User: The target is an endonuclease-reverse transcriptase from Cacopsylla melanoneura: MEDIKRMLGELKQNMDANNTSTNSKLDKIQESLSPLQAQVSSLTKKVEKLDKSDRRKNVMIQGLAKVGAGQESRVDLENRIINIFHHQLQITDFTKMELDFVRRLGPPKDVTASNSSIRPVIVGLTTERRKFEILRNSNKLKDSKIYIHQDLTDEAREMKRNLVKQMKEERSKGNWVVIRQNKLVPAENKRQNKRALSESPTSAATEVEVNTKRTLTQSHISDFLSQSPSNTEAPKNAV

The starting design is a 71-residue minibinder: SEEEEAEDMMYSMIYYVLYALPRDATEEEYEDLYDEYEEIFAERFSSPEGRRAAARARREFRRLVRRRLRR

Backbone model:
Amino acid sequence: MEDIKRMLGELKQNMDANNTSTNSKLDKIQESLSPLQAQVSSLTKKVEKLDKSDRRKNVMIQGLAKVGAGQESRVDLENRIINIFHHQLQITDFTKMELDFVRRLGPPKDVTASNSSIRPVIVGLTTERRKFEILRNSNKLKDSKIYIHQDLTDEAREMKRNLVKQMKEERSKGNWVVIRQNKLVPAENKRQNKRALSESPTSAATEVEVNTKRTLTQSHISDFLSQSPSNTEAPKNAV
Amino acid sequence: SEEEEAEDMMYSMIYYVLYALPRDATEEEYEDLYDEYEEIFAERFSSPEGRRAAARARREFRRLVRRRLRR
């Protein structure tokens, strides 16, 4: 009896020592994780800053087909782009000095080469002011084969993803909303026939007015009449 | 032709969507971004020819996305 009680006491003491050692190791692991988590956070912020700087002054040109069968020279592509800005967007004071770079996107690495010769063109501008001016005038291309839009940063794309998720949630509740100027706005119930996400913030309201000229279903009568406040103030009042 | 022009623009858009989204994006994220641009192009190419081009481009887009996500 006495030997068993002594052996049980020794076992308990060994178990307590192992638990203390294990807890000490866990504390050291947590101490090591904290600086790694801080380093990951710091690197993430730096990557976001570099991504914004890299894409912030870019515009994308869709629908600009290569001319001829040969290799497209960078100078020829630059001249075509400047010609678009001068003559179609009517930005006549745009100079070649305001192009930082111009290139076509290559095929994505994991995609078999497409037979299409029409890949997007990335235009790097020297200033954001010119980017916004180009985007403001891009509606002058609506009757052409060419479409110009901004190059999305990871931050802007995440914001749009969240808005789309919220829009889908509201629509599943029966509340028909669309995205305008980065906000959810009530709209006509006859389907999501438009996506405001593609509009630049500066031109979204104007684009809506232009689109009302197309042949609408008869449901547009009730939409505009019942949405009088939204026609005048909805973009301002949307959450 | 109008069908060829619409298809060319929509393929150009497919390449941008694949460029703009990371490889670990969800299939829903790819579809959502594609839907944004498809609506713009559908308004520009609303003819039967444009709708055929849009349907063909959507099938190719989904094929490319599924191939990317299998990896």

How does it sit?

Model: All structures and outcomes here are computed, not measured. On the binder's first helix, S12 hydrogen-bonds to target Q62, while Y15, Y16 and Y19 cover target P108, M60 and L105, respectively. The second helix pairs acidic side chains with target K168 and R161, and gathers Y37, I40, F41 and R44 around target Y147. The third reaches target D110 to T112. This design is the baseline until a candidate beats it.

User: Suppose someone swaps in Y16N and D35R. Is that an upgrade for binding?

Model: No, a large predicted downgrade. Binder Y16 rests against target M60 and H149 and hydrogen-bonds to target D151 and the L152 backbone, whereas binder D35 has no steady partner. The candidate cannot be placed reliably. Asparagine may be too short to do tyrosine's job.

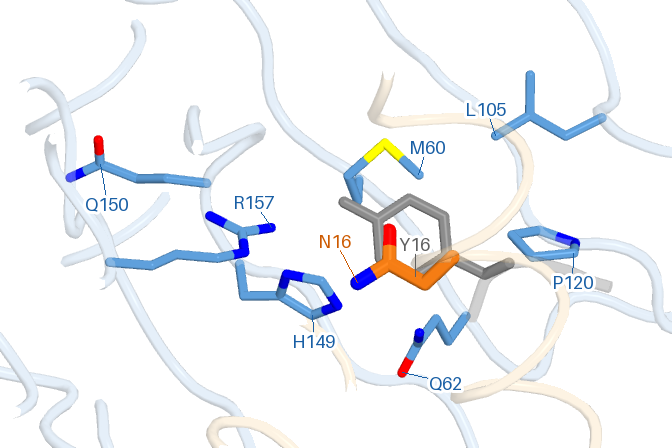
Y16N, with the old side chain gray, the new one orange, and target residues including M60 and H149 blue. These views use one predicted model apiece and draw its polar contacts as dashes; the text follows the consensus of the predictions, so the two can differ.

User: Do Y16P and D32E make a better or a worse binder?

Model: A far worse one, as modelled, with no dependable pose. Proline removes the same tyrosine and probably distorts the first helix. Lengthening binder D32 could also disturb its salt bridge to target K168.

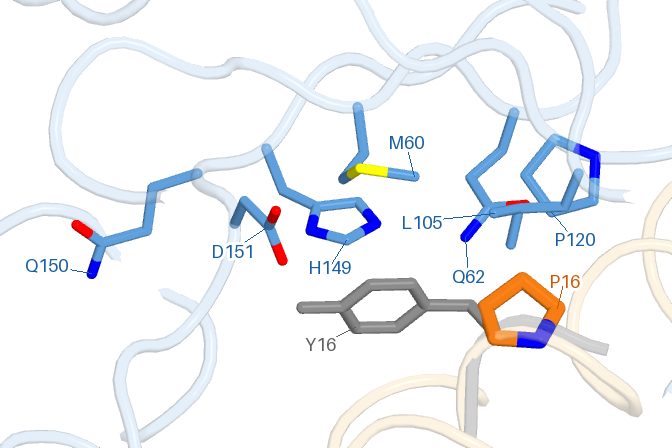
Y16P laid onto the baseline pose, near target M60, H149 and D151.

User: Judge the Y15T, Y16V candidate: does binding drop?

Model: Yes, it is predicted to drop. Binder T15 still meets target P108 and P120, and V16 touches target M60, but valine cannot supply Y16's hydrogen bonds. The binder shifts, gaining backbone hydrogen bonds to target R55 but losing E28's salt bridge to target K168.

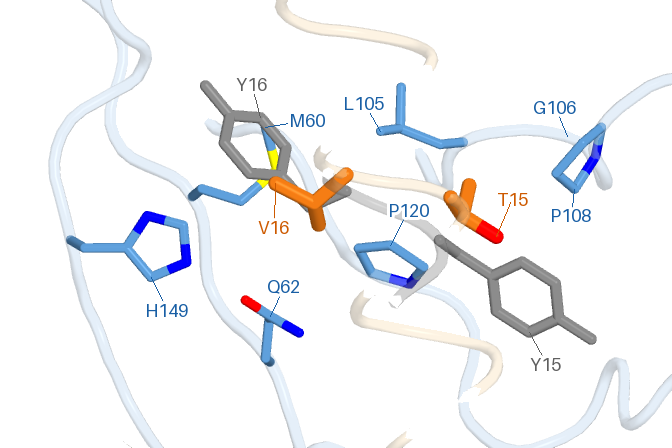
Y15T and Y16V beside target M60, P108 and P120.

User: Would R23Y with E29I be an upgrade?

Model: No, a steep computed downgrade. In the baseline, binder loop residue R23 pairs with target D110, and second-helix E29 with target R161. Neutral replacements cannot form these salt bridges, which may explain why no convincing pose emerges.

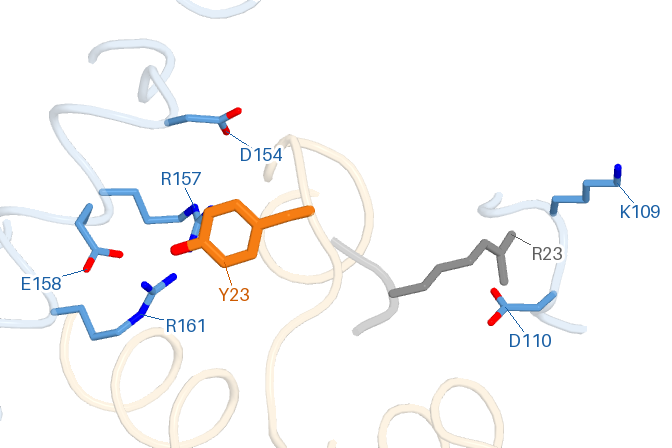
R23Y laid onto the baseline pose, near target D110 and R157.

User: Is the binder better or worse with M13K and P22N?

Model: Worse, by prediction. Binder M13 hydrogen-bonds through its backbone to target Q62, and loop residue P22 only grazes target R157. The new pose is uncertain, and these contacts do not explain the decline.

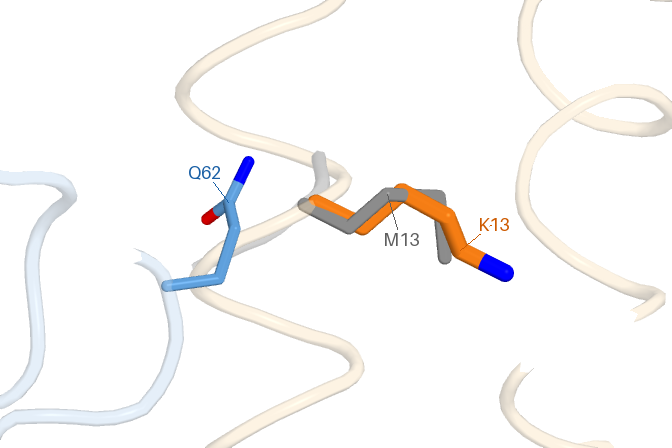
M13K laid onto the baseline pose, beside target Q62.

User: Judge Y15M, F41Y and R44N together: does binding drop?

Model: Yes, modelled binding drops. In a shifted pose, binder M15 keeps only target P120, while Y41 still leans on target Y147. Binder N44 scarcely reaches that ring and lacks arginine's hydrogen bonds to the target backbone at S144 and I146, suggesting that length matters there.

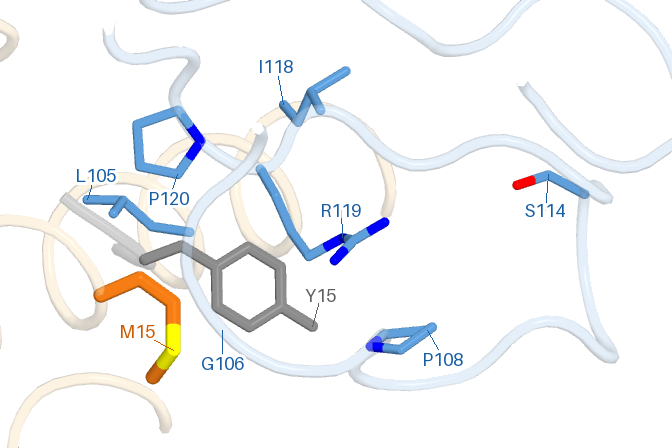
Y15M among target P108, R119 and P120.

User: Suppose Y16E and E29D go in. An upgrade?

Model: No, a large predicted downgrade, without a trustworthy pose. Glutamate would replace the binder's ring with a negative charge near acidic target D151, and the shorter binder D29 might miss target R161.

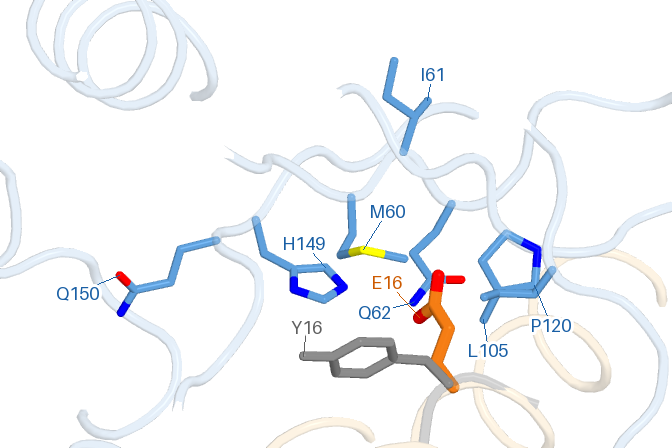
Y16E laid onto the baseline pose, near target M60 and H149.

User: How would you assess S12W with R23K, better or worse?

Model: Far worse in the model, which finds no reliable placement. Binder S12 sits against target Q62 and I118, where tryptophan probably lacks room. R23K keeps the charge facing target D110, though its own effect is unknown.

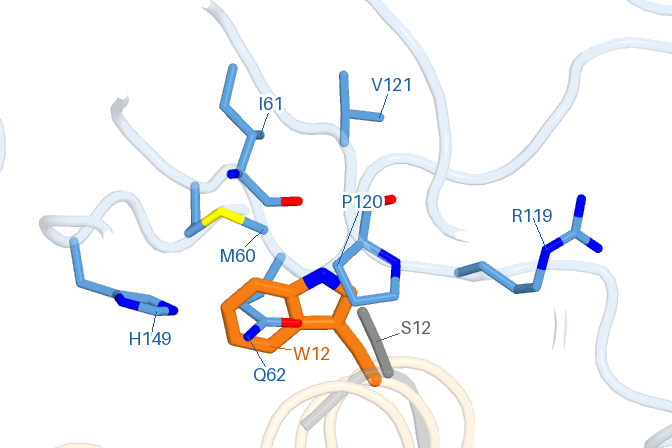
S12W laid onto the baseline pose, near target Q62 and P120.

User: Does binding drop with S12V, E39S and R44V?

Model: Yes, it is expected to drop sharply, and the pose is unresolved. Valine's side chain cannot reproduce binder S12's hydrogen bond to target Q62, or R44's to the target backbone. Either loss could matter; binder E39 has no steady contact to lose.

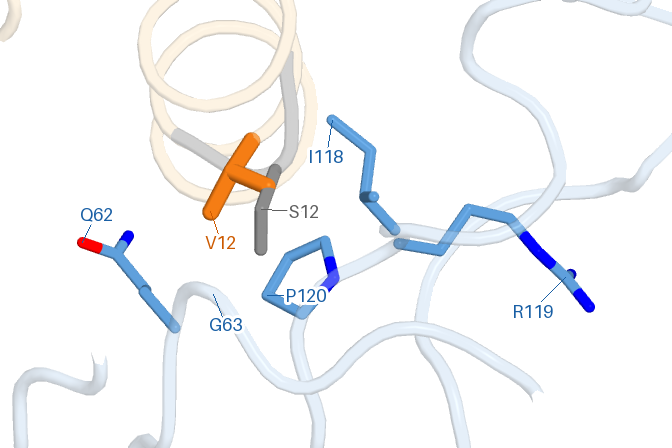
S12V beside target Q62 and I118.

User: Would swapping in D8N, Y15G and E39D be an upgrade?

Model: Yes, a predicted upgrade, and the new baseline. Binder N8 stays against target I118, D39 has no steady partner, and G15 gives up most of tyrosine's packing. The binder resettles: M13 presses against target Q62, Y16 against target D151, and R67 pairs with target D110, although F41 leaves target Y147. Removing the ring may permit this fit, but no substitution is tested alone.

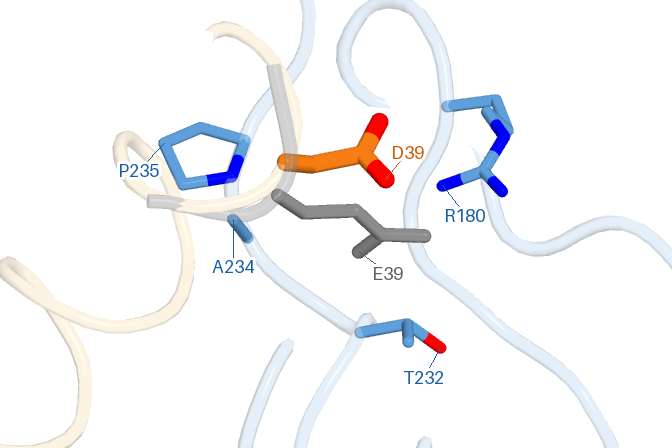
E39D near target R180, with the old binder laid onto the new pose.

User: Do E5Y and E28K make that binder better or worse?

Model: Neither; predicted binding stays comparable, so the baseline stands. Binder Y5 still touches target K145, while E28K forfeits the salt bridge to target K168. As the pose shifts, gains such as binder E4 pairing with target K145 may offset losses such as binder E29's bridge to target R161.

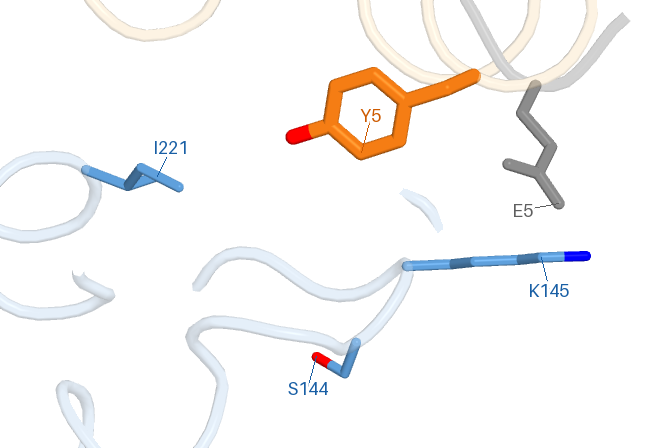
E5Y near target K145, with the old binder laid onto the new pose.

User: Judge Y19Q, E31I and D35H: does binding drop?

Model: Yes, computed binding falls steeply, leaving no credible pose. Of these binder positions, only Y19 steadily touches the target, at R55 and L105, so losing its broad ring is the likeliest cause.

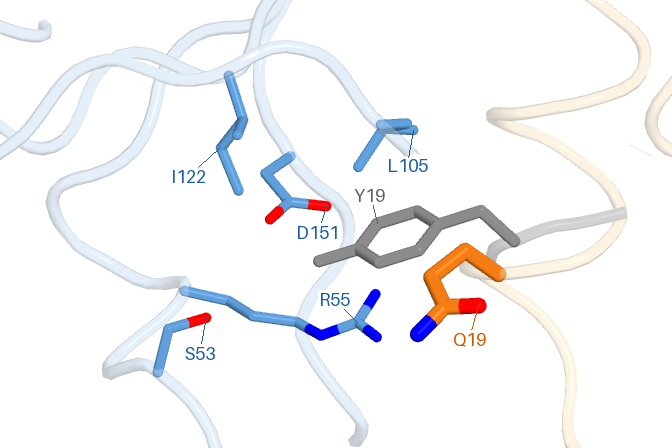
Y19Q laid onto the baseline pose, near target R55 and L105.

User: Suppose the substitutions are Y19S and E27K. An upgrade?

Model: No, a large predicted downgrade, again with an uncertain pose. Binder E27 has no steady partner. Serine, like glutamine, is polar and probably cannot replace tyrosine's flat surface against target R55 and L105.

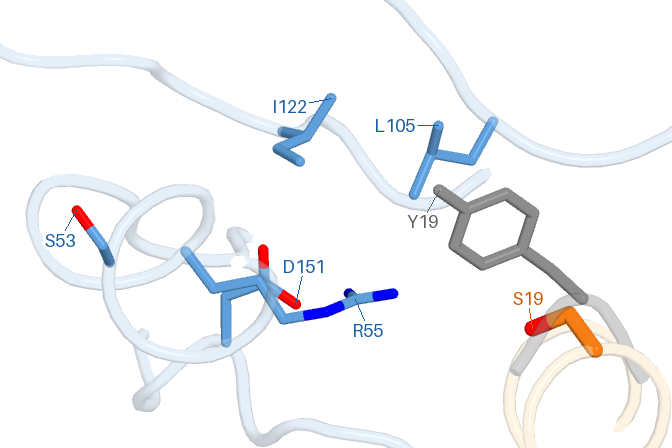
Y19S beside target R55, L105 and I122.

User: Do R44K and R71Q give a better or a worse binder?

Model: A better one, by prediction, and it becomes the baseline. Binder K44, still long and positive, keeps hydrogen bonds to the target backbone at S144 and I146 and adds contact with target K145. The pose shifts, bringing binder S12 against target P120. Terminal Q71 makes no steady contact, so lysine is the likelier contributor, though it is not isolated.

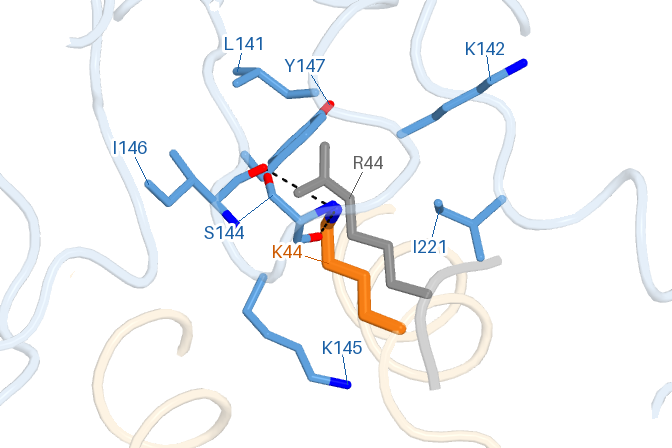
R44K among target S144, K145, I146 and Y147.

User: Judge Y37F with A42L: does binding drop?

Model: No, modelled binding climbs, and both substitutions join the baseline. Binder F37 stays against target Y147 and H149, despite losing the hydrogen bond to the latter. Binder L42 reaches target K190 and R191, plausibly along their hydrocarbon stems, where alanine has no steady contact. Nearby, binder D39 gains a salt bridge to target R171. Either substitution could contribute.

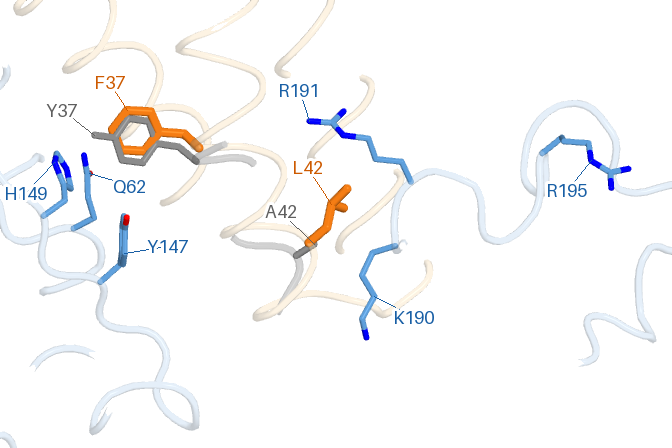
Y37F and A42L beside target Y147, H149, K190 and R191.

User: Would L33E with E43D be an upgrade?

Model: No, a large computed downgrade. L33E trades packing against target K160 for a salt bridge to target R157, and the shorter binder D43 loses target R180. The binder shifts, costing Y16 its hydrogen bond to target L152 and Y19 its packing against target R55. The new charge pair apparently cannot compensate.

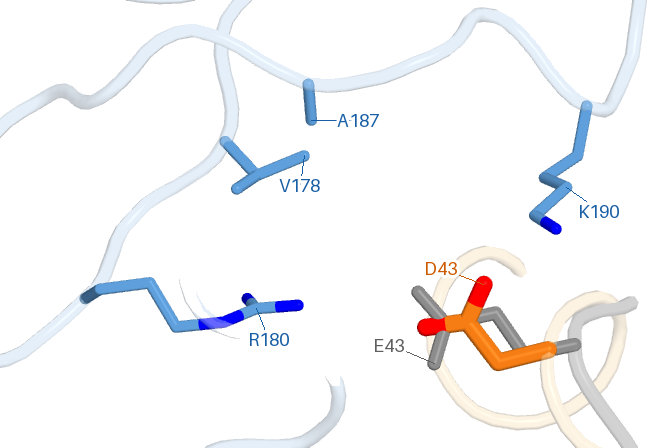
E43D near target V178 and R180.

User: Which design is best overall, and what does this target want?

Model: The design carrying D8N, Y15G, Y37F, E39D, A42L, R44K and R71Q has a confidently modelled interface and is predicted to bind far better than the start: SEEEEAENMMYSMIGYVLYALPRDATEEEYEDLYDEFEDIFLEKFSSPEGRRAAARARREFRRLVRRRLRQ

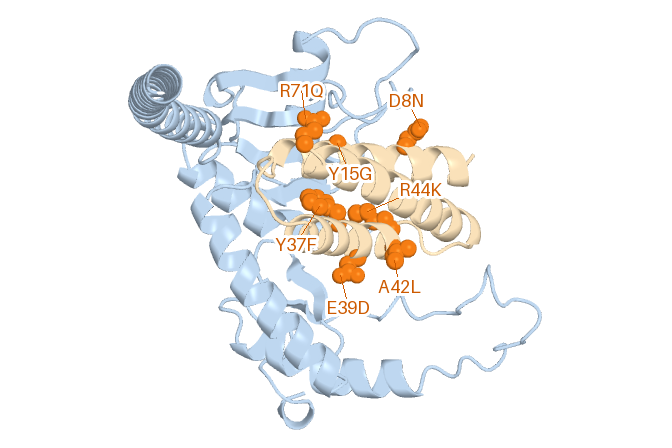
The final complex, target pale blue and binder pale orange, with side chains changed from the start as orange spheres.

Because substitutions come in groups, lessons about single positions are inferences. On the binder's first helix, the predictions favor small, polar S12 at target Q62, Y16 for both packing and hydrogen bonding around target M60 and D151, and aromatic Y19 against target R55 and L105. Position 15 needs no ring.

On the second helix, they favor nonpolar L33 against target K160, aromatic F37 at target Y147 and H149, L42 at target K190 and R191, and a long, positive residue at 44 to reach the target backbone. Acidic binder residues 28, 29, 32, 39 and 43 complement target R161, K168, R171 and R180.

They disfavor candidates that enlarge binder position 12, remove the rings at 16 or 19, put a short, neutral side chain at 44, or charge 33 while shortening 43.